The target is the small subunit of phosphomevalonate dehydratase from Methanothermobacter thermautotrophicus.

Target sequence: MEVDCRVISRGKGRGPVLVSTEPLSFLGGVDPGTGRVIDQKHPLHGRSIRGKVLLIPGGKGSTVGSYVIFQMAKNETAPAAIICLNAEPIIATGAIMAGIPMVDRPSEDLLGLLEDSMEVEVDADEGKIRF

Starting minibinder: FSPDQIRLMSEMERLTFEVVDTGTQEAVNRLIRAYERAKAKGYGTVAEMIKAAADRLQEQVDDQ

A model of the two together, with the target as the first chain:
Amino acid sequence: MEVDCRVISRGKGRGPVLVSTEPLSFLGGVDPGTGRVIDQKHPLHGRSIRGKVLLIPGGKGSTVGSYVIFQMAKNETAPAAIICLNAEPIIATGAIMAGIPMVDRPSEDLLGLLEDSMEVEVDADEGKIRF
Amino acid sequence: FSPDQIRLMSEMERLTFEVVDTGTQEAVNRLIRAYERAKAKGYGTVAEMIKAAADRLQEQVDDQ
């Protein structure tokens, strides 16, 4: 299946999808050294975002969150791609700085279509999500 | 990060998203000027972050 989207940060990434209905805070919620979600109250707690296609409604937290995302790329613990419902400046900036493919505003209801660990490709060069 | 560095990082985020929304060279140029201010103030890490964003967004605008 192929879904249209808006390009935020160019590139192509693929991997198992990691689906969250809750926003994710990178500062304090993700360990940049490992890629694991450390926020104990987050539904993804204990899961690693490294190498995953991360589907989230958006981010939250402080401006320093973009720096955390930048550090994750340097540590090779970043997700393979990010899909947001609507991108927010903190996550978008982090993805752009880090070279992480990122898209938002999918033309279909991905939360209804994607199940945990499905293989997904984000083509942020053409604005397509494929699964 | 100091309060001034955080303010500049917030400006970077706003300007970055302005480039995403508009796709214009004028928005990229504003981001480049923010990089120059960070560098002039000696904010090495913040300057590195802004340069990384500006370079990537310049490529995206050039491809449009």

All structures and effects on binding described here are computed, not measured.

## Candidate 1: R56T+Q64Y

The sequence containing R56T+Q64Y is predicted to bind much more loosely than the starting design, which remains the current lead. On binder helix 3, R56 hydrogen-bonds to target S9 and the backbone of R10 and I96, and rests against I96 and G99. Threonine reaches only I96. The lost reach probably outweighs the new contacts of binder Y64 with target R10 and D125.

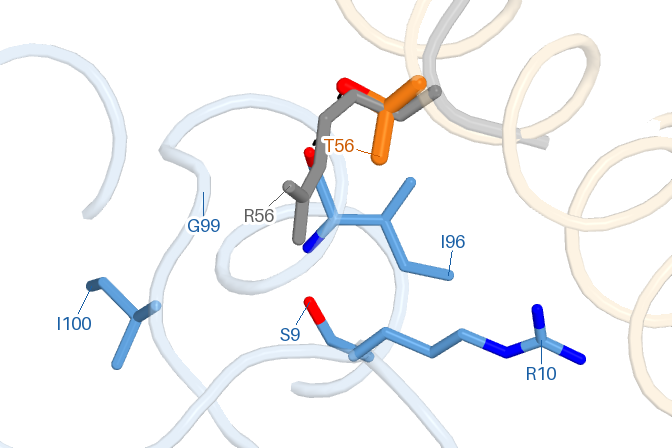
R56T near target S9, R10, I96 and G99, with the old side chain gray, the new one orange and target residues blue. These views use one predicted model apiece and draw its polar contacts as dashes; the text follows the consensus of the predictions, so the two can differ.

## Candidate 2: F17M+Q64Y

Once F17M+Q64Y is made, the modelled interaction is about as strong as in the current lead, which is kept. On binder helix 1, F17 covers target A87, P89 and A92, whereas methionine meets only P89. Binder Y64 finds no lasting partner. The ring at position 17 therefore appears dispensable.

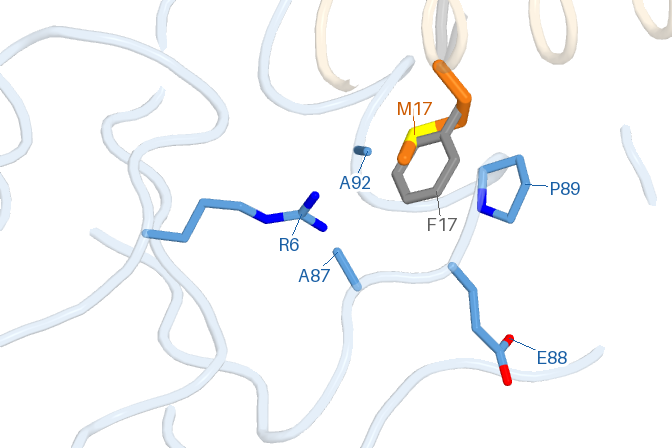
F17M beside target A87, P89 and A92.

## Candidate 3: M12L+T45W+D63Y

The M12L+T45W+D63Y variant's predicted affinity is lower than the current lead's. Binder L12 keeps target T93 but loses M97, and binder Y63 replaces a salt bridge to target R10 with simple packing. On helix 3, W45 extends beyond target Y67 to F70, Q71 and K74. This wider coverage does not rescue the combination, and no single edit can be blamed.

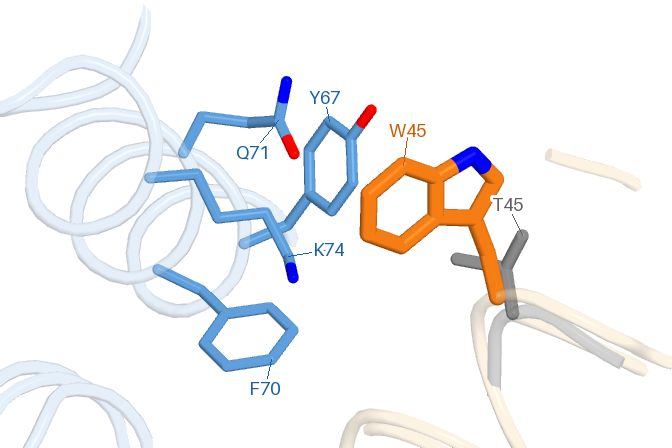
T45W beside target Y67, F70, Q71 and K74.

## Candidate 4: I6S+S10K+E48I

Consider I6S+S10K+E48I. Relative to the current lead, computed affinity is lowered. On binder helix 3, I48 still touches target F70 but lacks the charge to pair with K74. Binder K10 gives up serine's hydrogen bond to target T63, which position 6 only grazes before and after. Either polar loss could contribute.

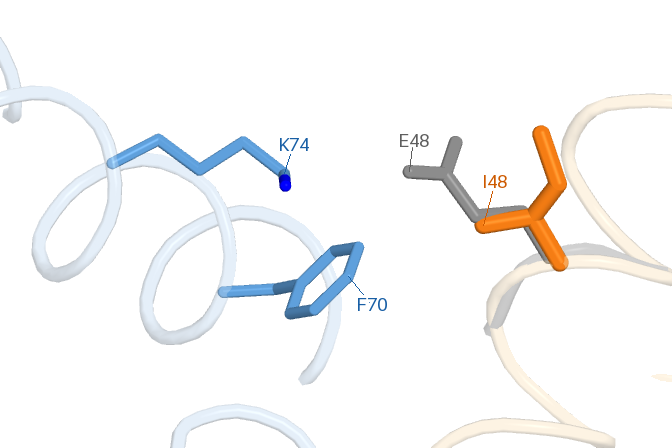
E48I beside target F70 and K74.

## Candidate 5: E13I+R56I

The E13I+R56I variant's affinity is expected to sink below the current lead's. On binder helix 1, I13 preserves packing with target T63, P89, I90 and T93 but cannot hydrogen-bond to T63 or S66. Binder I56 retains only nonpolar contact with target I96. Packing alone seems insufficient at one or both sites.

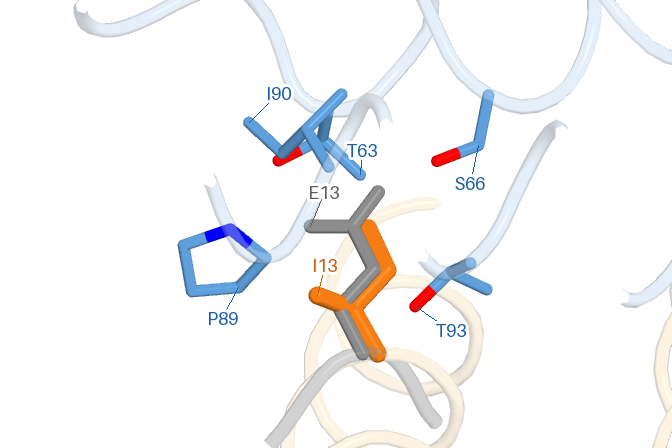
E13I among target T63, S66, P89, I90 and T93.

## Candidate 6: S10Q+T16Q+E48D

The sequence containing S10Q+T16Q+E48D is modelled as binding far more loosely than the current lead. Binder D48 keeps its charge but, apparently too short, leaves target F70 and K74. On helix 1, Q16 gains a hydrogen bond to target T93, yet binder positions 10 and 13 lose theirs to target T63 and S66, respectively. The longer glutamines may disturb how this helix sits.

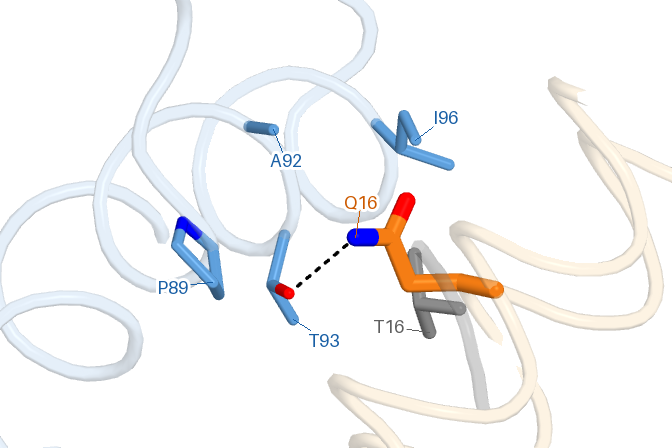
T16Q near target P89, A92, T93 and I96.

## Candidate 7: M9H+D63Y

Once M9H+D63Y is made, the predicted interaction is weaker than in the current lead. Where binder M9 leans on target T63, histidine hydrogen-bonds to the T63 backbone and S66 and touches V64. However, binder E13, one turn along helix 1, loses its bond to target T63, and Y63 again removes the salt bridge to target R10. These losses may outweigh the new bonds.

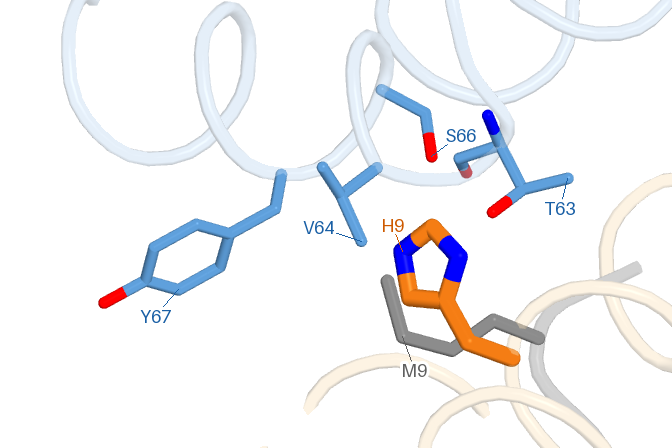
M9H beside target T63, V64, S66 and Y67.

## Candidate 8: F1L+E48W

Compared with the current lead, the F1L+E48W variant has much lower computed affinity. The binder's N-terminal F1 lies against target V64 and Y67, while leucine makes no stable contact. Binder W48 keeps target F70 but forfeits the K74 salt bridge. Together, the edits plausibly loosen the hold on both ends of this target helix.

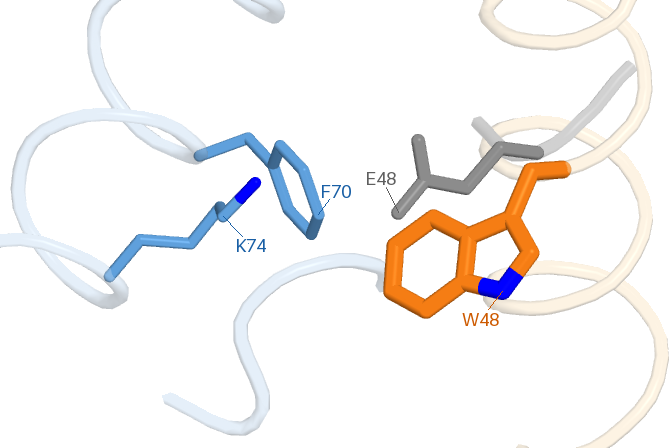
E48W beside target F70 and K74.

## Candidate 9: F1Y+T16W

Consider F1Y+T16W. Predicted affinity is sharply lowered relative to the current lead. There, binder F1 meets target V64 and Y67, and binder T16 meets target T93. The variant cannot be placed reliably, so its contacts offer no explanation, and crowding by tryptophan is only a possibility.

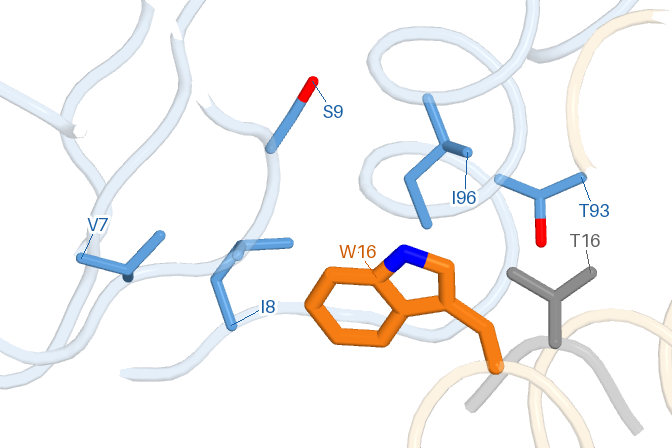
T16W with target V7, I8, S9, T93 and I96.

## Candidate 10: E13N+F17M

The E13N+F17M variant's affinity is expected to rise above the current lead's, and both edits are carried forward. Binder N13 keeps the hydrogen bond to target S66 and bonds to T93 instead of T63, while packing less widely. Binder M17 again touches only target P89. Because F17M changes little in candidate 2, asparagine is the likelier cause, perhaps because a neutral amide is easier to bury than a carboxylate.

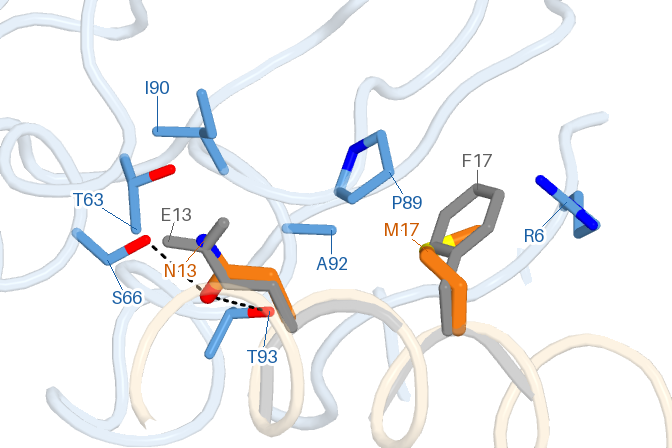
E13N+F17M near target T63, S66, P89, A92 and T93.

## Candidate 11: V20K+T45W

The sequence containing V20K+T45W is predicted to bind much more loosely than the current lead. On binder helix 1, V20 only brushes the target, whereas lysine lies against target I8 and I96 and bonds to the I8 backbone. Neighbouring binder D21 loses its salt bridge to target R6. A charge may suit this nonpolar spot poorly, but binder W45, again spanning target Y67 to K74, could also be responsible.

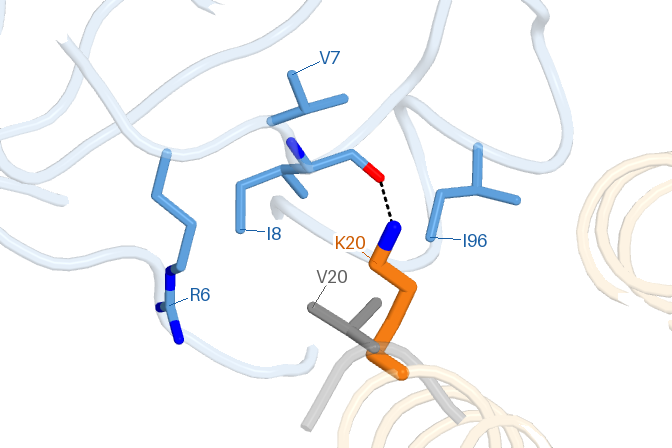
V20K beside target R6, V7, I8 and I96.

## Candidate 12: A52I+A53Y+L57Y

Once A52I+A53Y+L57Y is made, the modelled interaction is severely undermined relative to the current lead. On binder helix 3, I52 still meets target F70 and M97, and Y57 still meets target I96. Binder Y53 presses on target T93, I96 and M97, where alanine makes scant contact. Binder N13 and E48 lose packing with target P89 and F70, respectively, suggesting that the added bulk disturbs the fit.

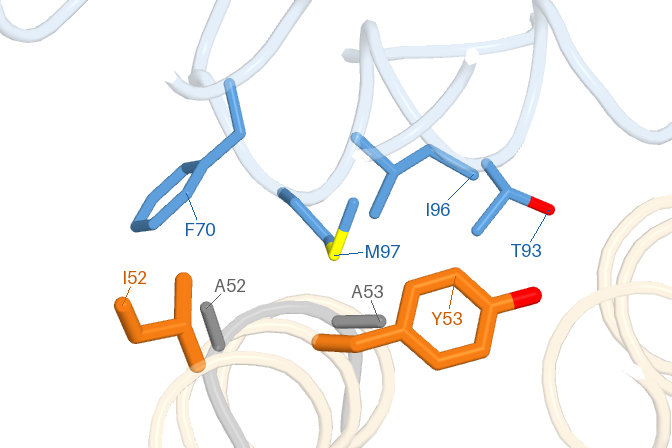
A52I+A53Y near target F70, T93, I96 and M97.

## Candidate 13: Q60R+D63A

The Q60R+D63A variant's computed affinity roughly matches that of the current lead, which stays. Near the end of binder helix 3, Q60 bonds to the target backbone at I8 and R10, whereas arginine bonds at V7 and I8. Binder A63 abandons target R10, but binder E59 takes over the salt bridge, which may compensate.

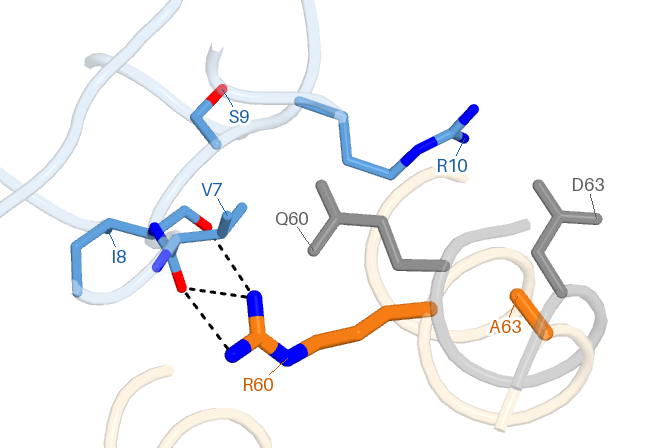
Q60R+D63A beside target V7, I8, S9 and R10.

## Candidate 14: P3E+S10D+Q60R

Consider P3E+S10D+Q60R. Predicted affinity is neither clearly raised nor lowered, and the current lead is retained. Binder position 3 stays off the interface, while D10 hydrogen-bonds to target T63, which serine now hardly reaches. Binder R60 again engages the target V7 and I8 backbone, and binder E59 pairs with target R10. The added polar contacts bring no evident net benefit.

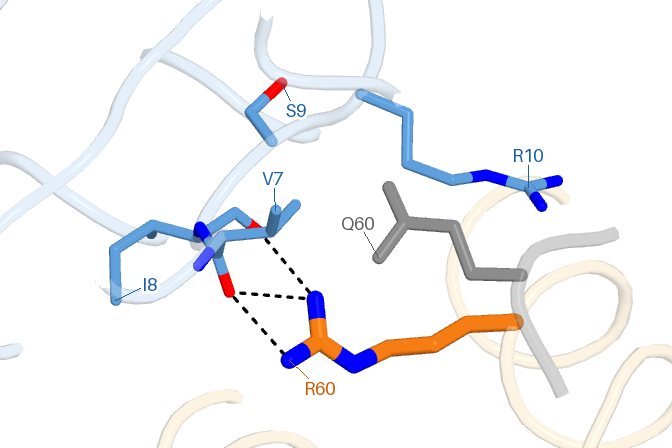
Q60R beside target V7, I8, S9 and R10.

## Candidate 15: S10D+N13H+M17F

The S10D+N13H+M17F variant's affinity is expected to edge above the current lead's, and all three edits are carried forward. Binder H13 drops the hydrogen bond to target T93 but keeps that to S66, and its ring contacts T63, S66, P89, I90 and T93. Binder D10 bonds to target T63, and the restored F17 regains target A87 and A92. Fuller packing may explain the small gain, though no edit is isolated.

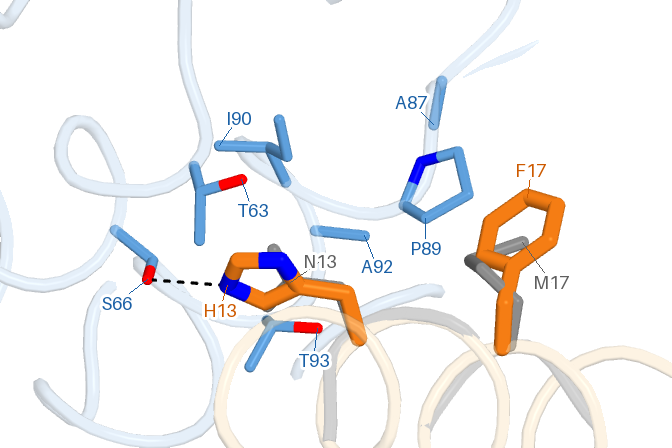
N13H+M17F among target T63, S66, A87, P89, I90, A92 and T93.

## Candidate 16: T16S+F17L

The sequence containing T16S+F17L is predicted to bind slightly more tightly than the current lead, and replaces it. Binder S16 maintains contact with target T93, while L17 keeps only target P89. Binder V20 now settles against target I8, and binder Q60 recovers a bond to that residue's backbone. The smaller side chains may allow a closer approach to this target strand.

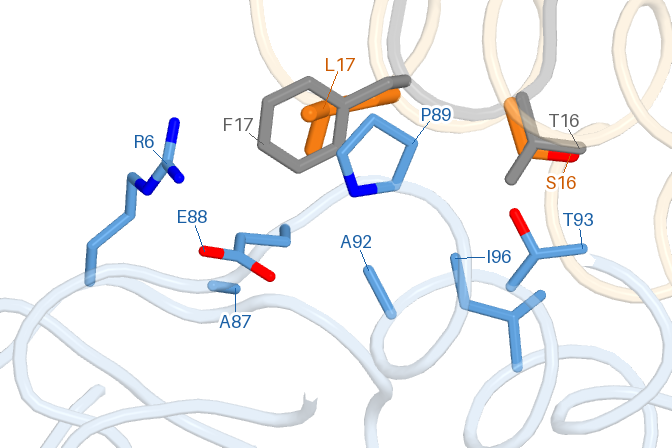
T16S+F17L near target A87, P89, A92, T93 and I96.

## Candidate 17: D10H+T45V+Q60E

The D10H+T45V+Q60E variant's modelled affinity is lower than the current lead's. Binder H10 loses the hydrogen bond to target T63, while V45 preserves contact with target Y67. Binder E60 gains a salt bridge to target R10 but loses the backbone bonds at I8 and R10, plausibly because a carboxylate cannot donate hydrogen bonds. Binder V20 also slips off target I8.

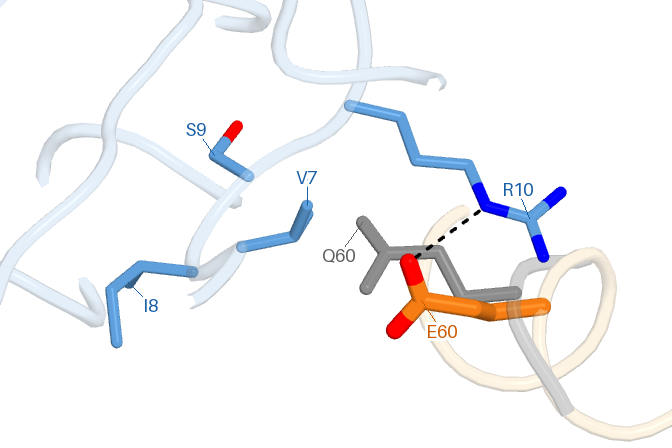
Q60E beside target V7, I8, S9 and R10.

## Resulting design and target preferences

The best design is candidate 16, which differs from the start by S10D+E13H+T16S+F17L. Its interface is modelled with confidence, and its predicted binding is far stronger than the starting design's.

Final sequence: FSPDQIRLMDEMHRLSLEVVDTGTQEAVNRLIRAYERAKAKGYGTVAEMIKAAADRLQEQVDDQ

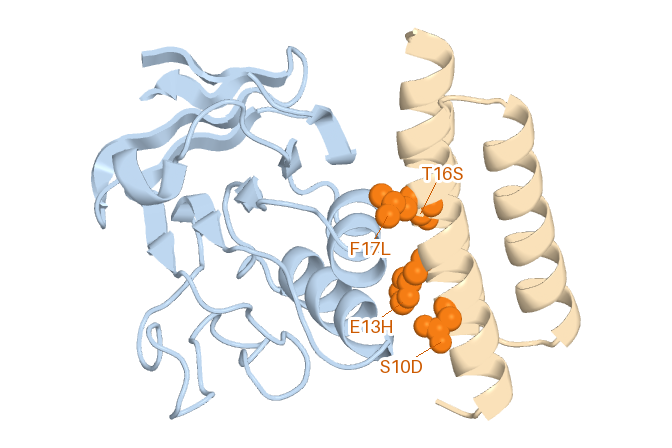
The final complex, with the target pale blue, the binder pale orange and side chains that differ from the start as orange spheres.

On binder helix 1, the predictions favor histidine or asparagine at position 13, bonding to target S66 while packing against P89 and T93. They also favor a short hydrogen-bonding residue at 10 for target T63, a small one at 16 against target T93, and a nonpolar one at 17, not necessarily aromatic, against target P89. The best design retains F1 against target V64 and Y67, M12 against target T93 and M97, and D21 paired with target R6.

On helix 3, the predictions favor glutamate at 48, long enough to reach target F70 and K74, and arginine at 56, linking target S9, R10 and I96. Binder M49, A52 and L57 cover the nonpolar patch of target Y67, F70, I96 and M97. A hydrogen-bond donor at 60 suits the target backbone around I8, and an acid at 63 or 59 can pair with target R10.

The predictions disfavor combinations that add bulk at binder positions 16, 45, 52, 53 or 57, place lysine at 20, or replace F1, E48 or R56. Because every candidate carries several edits, these preferences for individual positions remain inferences.